User: The target is an XRE family transcriptional regulator from Pseudomonadota.

Target sequence: MSNAKKTPRQELAERLRGAREYLGLSQDEVAVAMQLSRPSVTLMESGGRKIEATELDRLAKLYRVSVEYLLSGREPEDTEPKQFAFLARAVKGLSESDVQEVARFAEFLKKSPK

Starting antibody, heavy (HC) and light (LC) chains each numbered sequentially: VH: QVQLQESGPGLVKPSETLSLTCTVSGGSISSSNYYWGWIRQPPGKGLEWIGSIHYDGRSEYNPSLKSRVTISVDTSKNQFSLKMNSMTAADTAVYYCARPDGSGLGPLIAILGGPLDYWGQGTLVTVSS VL: QSALTQPPSVSGAPGQRVAISCTGSSANIGLSDRVHWYQQLPRTAPKLLIYGNSNRPSGVPDRFSGSQSGTSASLVITGLQPEDEADYFCQSVDFSLLAAVFGTGTKVTVL

Backbone model:
Amino acid sequence: MSNAKKTPRQELAERLRGAREYLGLSQDEVAVAMQLSRPSVTLMESGGRKIEATELDRLAKLYRVSVEYLLSGREPEDTEPKQFAFLARAVKGLSESDVQEVARFAEFLKKSPK
Amino acid sequence: QVQLQESGPGLVKPSETLSLTCTVSGGSISSSNYYWGWIRQPPGKGLEWIGSIHYDGRSEYNPSLKSRVTISVDTSKNQFSLKMNSMTAADTAVYYCARPDGSGLGPLIAILGGPLDYWGQGTLVTVSS
Amino acid sequence: QSALTQPPSVSGAPGQRVAISCTGSSANIGLSDRVHWYQQLPRTAPKLLIYGNSNRPSGVPDRFSGSQSGTSASLVITGLQPEDEADYFCQSVDFSLLAAVFGTGTKVTVL
């Protein structure tokens, strides 16, 4: 089996699963909180479903994490609320494909030395 | 034995801010498994969860009250506190502090749904001009 | 409904069995959540009576038992005694609200 590169969509799916499991939530509980079916939550966590930008914002709020963390895997600094507000506003309202492009750019920045 | 005791004013004027403190004795507020919550009970009525906090600063609030409530912890005094802005007559109630037991629960389930194994004796807060 | 529904009152003679229902929804009790029960004696603070649907803390007599099925929970008191006269409240997490929610309360009267 070849070792395929993970897409931003697959990385987002993995971070969603991790955030849910960390909080101790079941997929059924997330489905109720999101007003979705349980299969929809399962597909989000496998990368089998597009996630609209408004859904991403709601998932971030539900999981008590930032949109930046979900998109890039990077934790916001606790002392930089303006920085988090800019990123949250920047991705709010974006299509799923545009969110994926933002996540790809964030991964590029993670590899850059300061 | 763990004991919780509320303190603060019994009378608050309309539109002013309520401040209550809960002092924990017989145990440490800095516990990984235990949380610290506020519940209120209007006279002759049922219980309403206000919010809960962990000593690390994580907090959750009743959505119906969230816009005007802040809960904080002071580990050096072994205390946690409630601040509720814009008080009205509908906020007249007995206010209790209590301890959710989060043992064996994930963090969100623990803070929202841990059983309240110790309660303070309660303090009546009346909102009157 | 924003709270768990309980009957306002139940009554029984000493020695009898009484049951208190706690009716919720698929957003709270129906998600196999842990239901807790509290006893509130007159002019006192609530006291944990049952946790995790059916567990008794130390010091709670075995005549108190709890159960959960579907979207409802039940507290049963067997061998009813005069000191059981109190208000009883259930508690659950509501996942639609992301909040702790209490039942409306039931006054138990011992005849």

Model: All structures and binding outcomes here are computed, not measured.

User: The first candidate changes HC isoleucine 109 to glutamate and LC alanine 27 to leucine. Ile109 grazes target Leu23, Gly24, Leu25 and Glu29; Ala27 grazes target Val32. Does the modelled complex tighten or loosen?

Model: It loosens greatly, leaving no reliable pose. Glu109 may repel target Glu29, though Leu27 could also contribute.

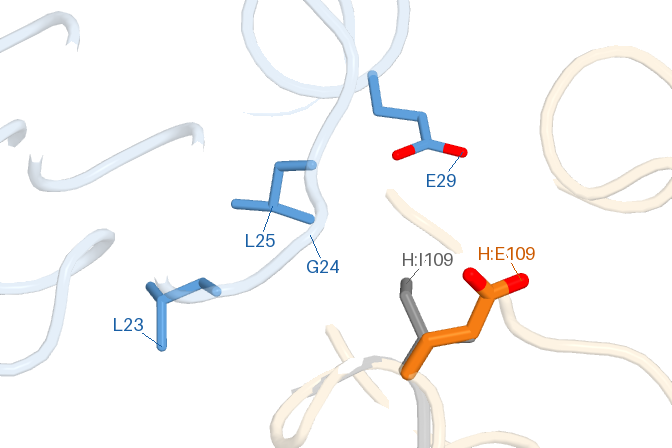
HC isoleucine 109 to glutamate near target Leu23 and Glu29, with old side chains gray, new ones orange and target residues blue. Here and below, any dashes link polar atoms that lie close in one sampled model; the discussion ignores those that don't recur across predictions.

User: With HC isoleucine 109 to leucine, plus LC glycine 30 to arginine where there is no stable contact, is attachment predicted to improve?

Model: No, it attaches less well, with an uncertain pose. Even this conservative swap at 109 cannot be judged separately from Arg30.

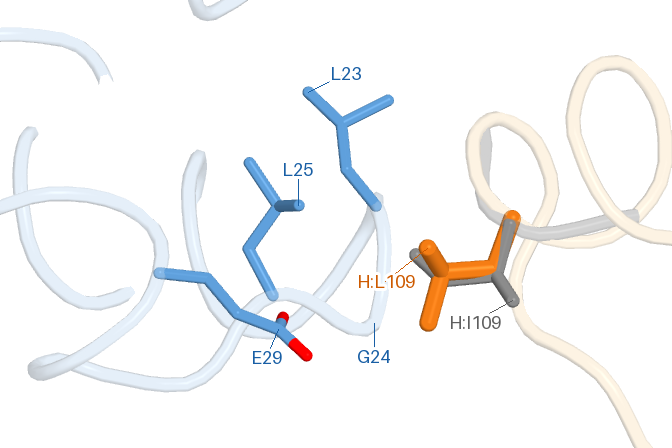
HC isoleucine 109 to leucine near target Leu23 and Glu29.

User: Take HC proline 107 to alanine and isoleucine 109 to tyrosine, with LC serine 96 to glycine and leucine 98 to glycine. Pro107 rests against target Tyr22 and Leu23, Ser96 brushes Val32, and Leu98 meets Leu62. Would these help or hurt?

Model: Hurt, badly, in the prediction. No dependable pose emerges; shrinking Pro107 and Leu98 probably removes useful nonpolar surface.

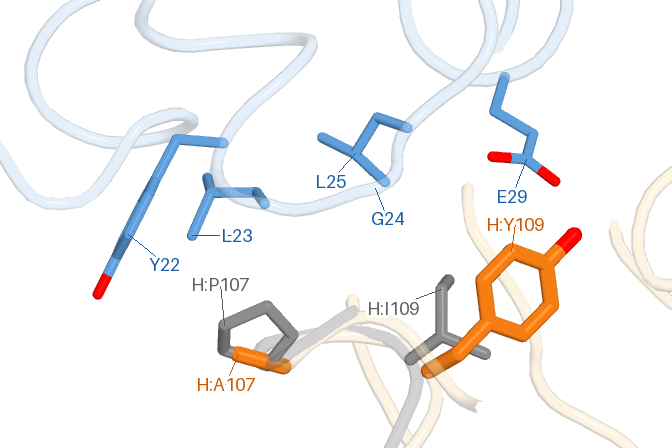
HC isoleucine 109 to tyrosine and proline 107 to alanine beside target Tyr22, Leu23 and Glu29.

User: What about LC alanine 27 to leucine, leucine 31 to glutamate, phenylalanine 95 to tyrosine and leucine 98 to tyrosine? Leu31 lies against target Asp28, Glu29 and Val32, and Phe95 against Leu25 and Glu29. Tighter or looser?

Model: Much looser in the model, with no settled pose. Glu31 would face two target acids, a plausible penalty among four mutations.

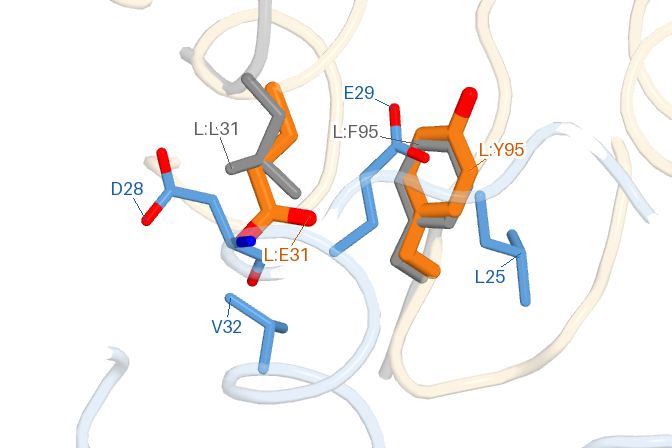
LC phenylalanine 95 to tyrosine and leucine 31 to glutamate near target Leu25, Asp28 and Glu29.

User: HC Glu60 forms a salt bridge with target Arg64. Does the antibody attach better after HC glutamate 60 to histidine and LC phenylalanine 95 to serine?

Model: No, predicted attachment is far poorer and the pose unreliable. Serine cannot replace the ring's packing, and histidine gives up the charge pair; either could matter.

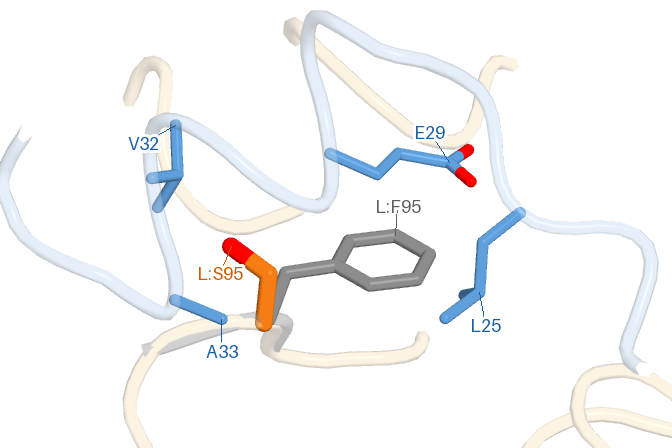
LC phenylalanine 95 to serine near target Leu25, Glu29 and Val32.

User: Consider HC histidine 54 to leucine, arginine 58 to phenylalanine, glutamate 60 to tyrosine and isoleucine 109 to lysine. His54 and Arg58 make no lasting contact. Help or hurt?

Model: They help predicted binding, and this becomes the parent sequence. Lys109 forms a salt bridge with target Glu29 and hydrogen-bonds to the Gly24 backbone. Phe58 and Tyr60 lie against target Arg64, while Leu54 and Phe58 reach Arg89.

As the pose shifts, HC Asp56 pairs with target Arg89 and the HC Ser59 backbone bonds to Arg64. HC Pro107, HC Leu108 and LC Phe95 lose packing against target Tyr22, Leu23 and Leu25, respectively. Complementary charges and aromatic rings against arginine plausibly explain the gain, but no mutation is isolated.

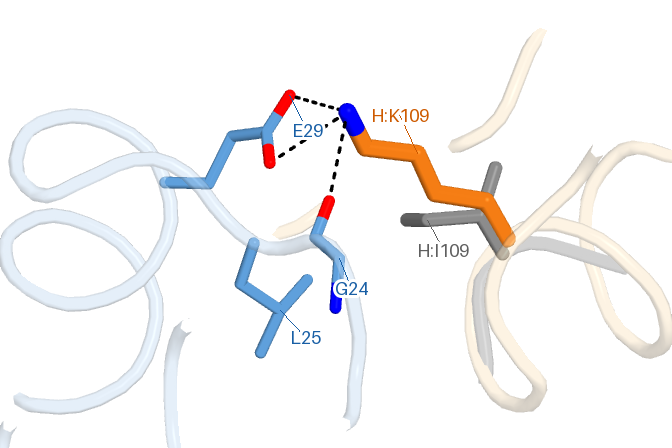
HC isoleucine 109 to lysine beside target Gly24, Leu25 and Glu29.

User: Next come HC phenylalanine 58 to isoleucine, glycine 106 to methionine and proline 107 to tyrosine, with LC phenylalanine 95 to asparagine. Gly106 skims target Leu23, Pro107 presses on it, and Phe95 now meets Glu29 and Val32. Does the complex tighten or loosen?

Model: The computed complex loosens sharply, without a trustworthy pose. Two contacting rings disappear, and bulkier residues may distort the HC CDR3 loop.

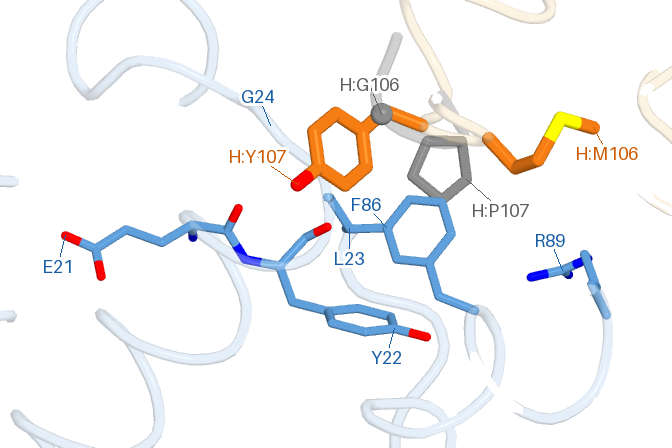
HC proline 107 to tyrosine and glycine 106 to methionine near target Tyr22 and Leu23.

User: Is attachment better with HC leucine 105 to methionine and lysine 109 to arginine, plus LC leucine 31 to asparagine and leucine 98 to methionine? Of the old residues, only Leu105 lacks a steady contact.

Model: No, it is predicted to be much worse, and the pose is unresolved. Arg109 keeps the charge, so its shape or the lost LC leucine packing may be responsible.

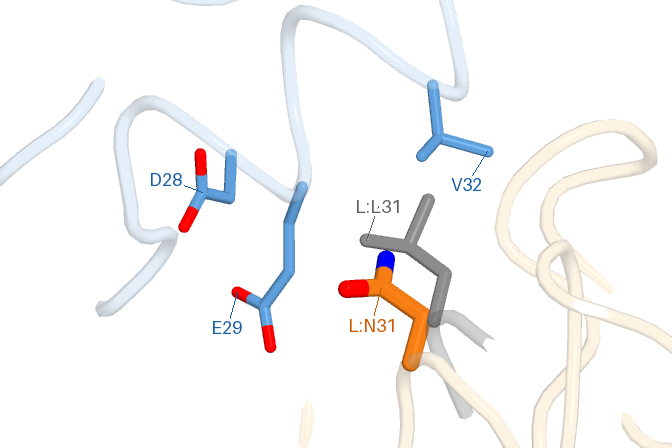
LC leucine 31 to asparagine beside target Asp28, Glu29 and Val32.

User: Would HC tyrosine 55 to lysine and serine 103 to arginine help or hurt? Neither old residue consistently touches the target.

Model: They help in the model, giving a new parent sequence. Neither new residue makes steady contact, but the pose moves: HC Pro107, HC Leu108 and LC Phe95 regain their lost packing, while HC Phe58 leaves target Arg89. The effect seems indirect.

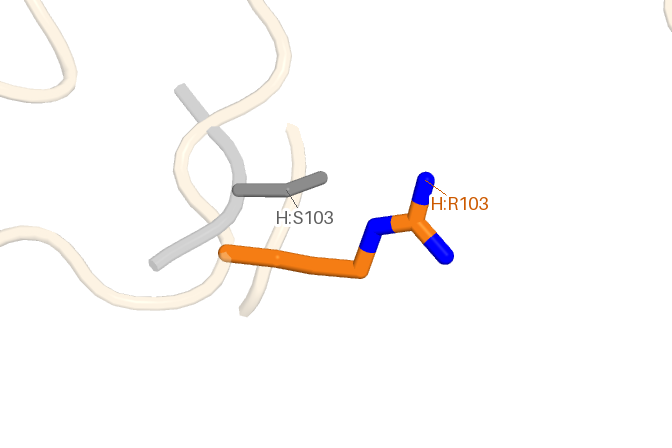
HC serine 103 to arginine, with no target residue nearby.

User: How about HC asparagine 33 to serine and phenylalanine 58 to arginine? Asn33 has no regular contact; Phe58 rests on target Arg64. Tighter or looser?

Model: Far looser, as computed. The pose shifts, Ser33 makes no stable contact, and Arg58 only brushes target Tyr22 and Arg64. Replacing ring packing with a like charge is the likelier cause.

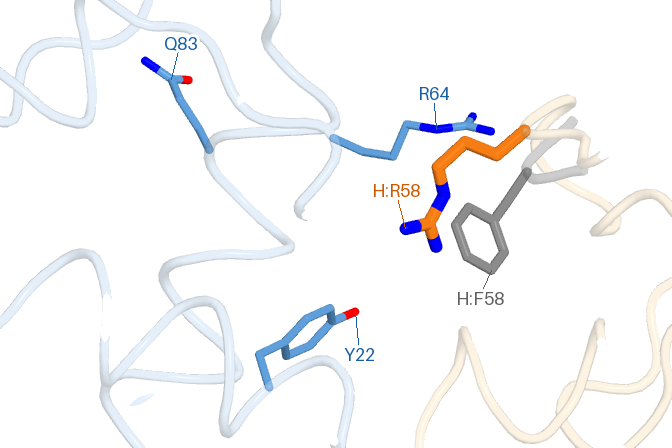
HC phenylalanine 58 to arginine near target Tyr22 and Arg64.

User: Does this parent attach better with just LC leucine 31 to glutamate and phenylalanine 95 to tyrosine? Together the old residues cover target Leu25, Asp28, Glu29 and Val32.

Model: No, far less well by prediction, again without a dependable pose. The pair alone is damaging, perhaps through charge repulsion or a buried hydroxyl.

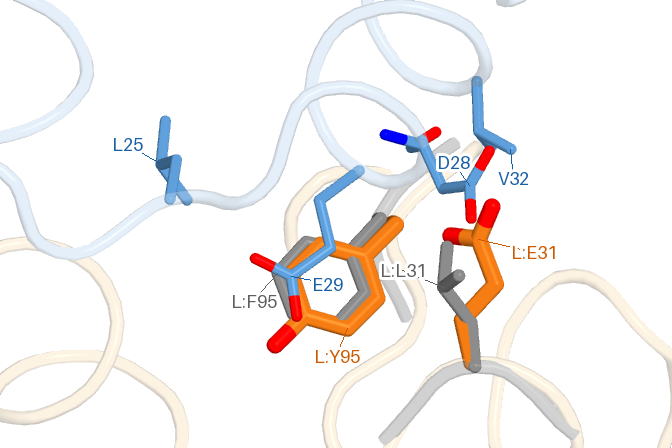
LC phenylalanine 95 to tyrosine and leucine 31 to glutamate by target Leu25, Glu29 and Val32.

User: Take HC aspartate 56 to asparagine, serine 59 to arginine and glycine 106 to asparagine, with LC serine 96 to arginine. Asp56 now grazes target Lys82, Gly106 skims Leu23 and Gly24, and Ser96 brushes Val32; Ser59 bonds to Arg64. Help or hurt?

Model: They hurt predicted binding severely, leaving the pose undetermined. Removing an acid and adding arginine near basic target residues may be unfavorable.

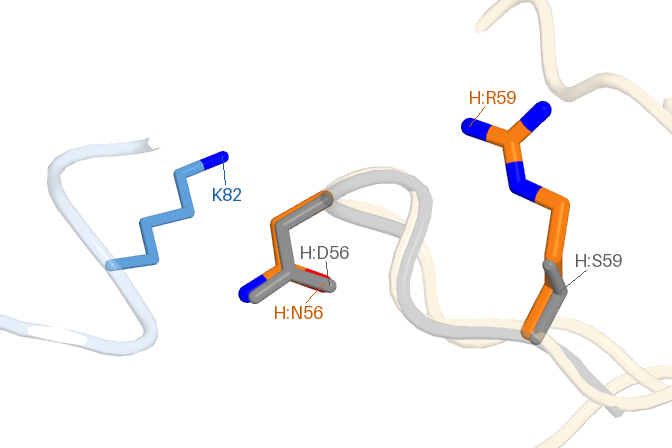
HC aspartate 56 to asparagine and serine 59 to arginine, with target Lys82.

User: Do LC leucine 31 to histidine and leucine 98 to histidine tighten or loosen the complex? These leucines still meet the target around Val32 and Leu62, respectively.

Model: The modelled complex loosens markedly, with no credible pose. Polar rings probably suit these spots less well than leucine.

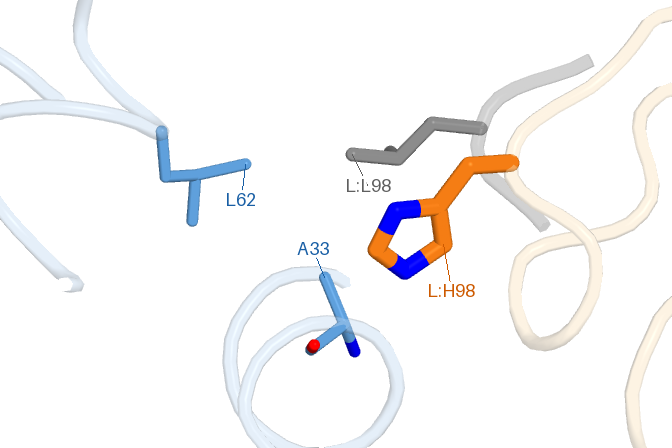
LC leucine 98 to histidine near target Ala33 and Leu62.

User: Is attachment better after HC glycine 104 to asparagine and leucine 108 to valine? Gly104 has no steady contact; Leu108 sits against target Leu23 and Leu25.

Model: Yes, it is predicted to be much better, and both mutations are kept. Val108 retains that packing and restores a backbone hydrogen bond to target Leu23 seen in the starting design. Asn104 makes no lasting contact, and HC Pro107 leaves target Tyr22 as the pose shifts. Either mutation might seat the loop better.

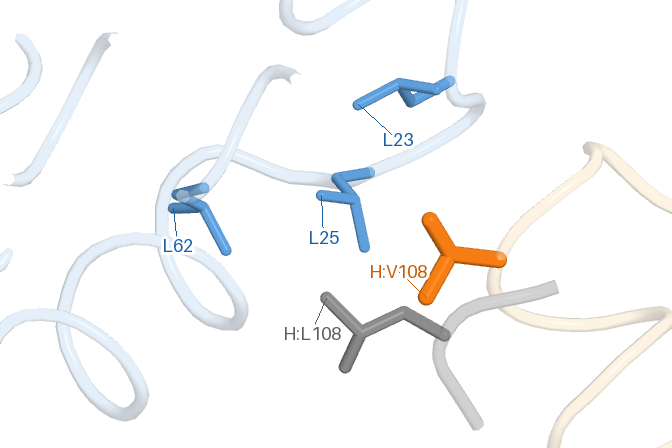
HC leucine 108 to valine beside target Leu23, Leu25 and Leu62.

User: Which design is best overall, and what does this target want?

Model: That last candidate, with a confident modelled interface and far better predicted binding than the start: VH: QVQLQESGPGLVKPSETLSLTCTVSGGSISSSNYYWGWIRQPPGKGLEWIGSILKDGFSYYNPSLKSRVTISVDTSKNQFSLKMNSMTAADTAVYYCARPDGRNLGPVKAILGGPLDYWGQGTLVTVSS VL: QSALTQPPSVSGAPGQRVAISCTGSSANIGLSDRVHWYQQLPRTAPKLLIYGNSNRPSGVPDRFSGSQSGTSASLVITGLQPEDEADYFCQSVDFSLLAAVFGTGTKVTVL

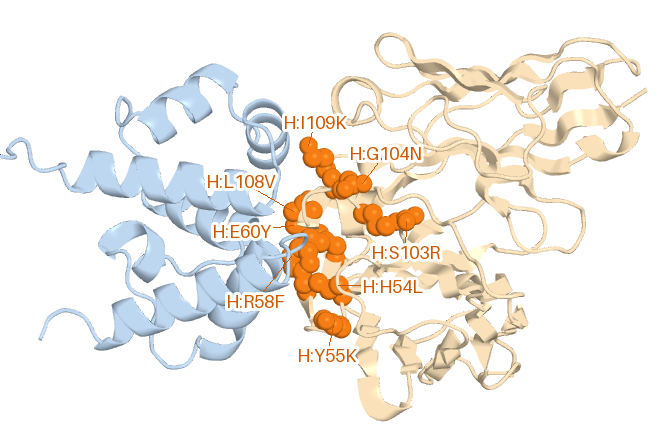
The final complex, target pale blue and antibody pale orange, with mutated side chains as orange spheres.

The predictions favor compact nonpolar residues at HC 107 and 108 against target Leu23 and Leu25, and HC Lys109 reaching Gly24 and Glu29. They favor aromatic rings at HC 58 and 60 against target Arg64, with HC Asp56 pairing with Arg89. Backbone hydrogen bonds join HC Ser59 to target Arg64 and HC Ser32 to Lys92.

LC Leu31, Phe95 and Leu98 supply hydrophobic packing across target Leu25, Asp28, Glu29, Val32, Ala33 and Leu62; every candidate altering any of them scores far worse. The predictions argue against polar or smaller replacements there, acids near target Asp28 and Glu29, and positive charge facing Arg64. Because mutations always come in groups, each individual preference remains an inference.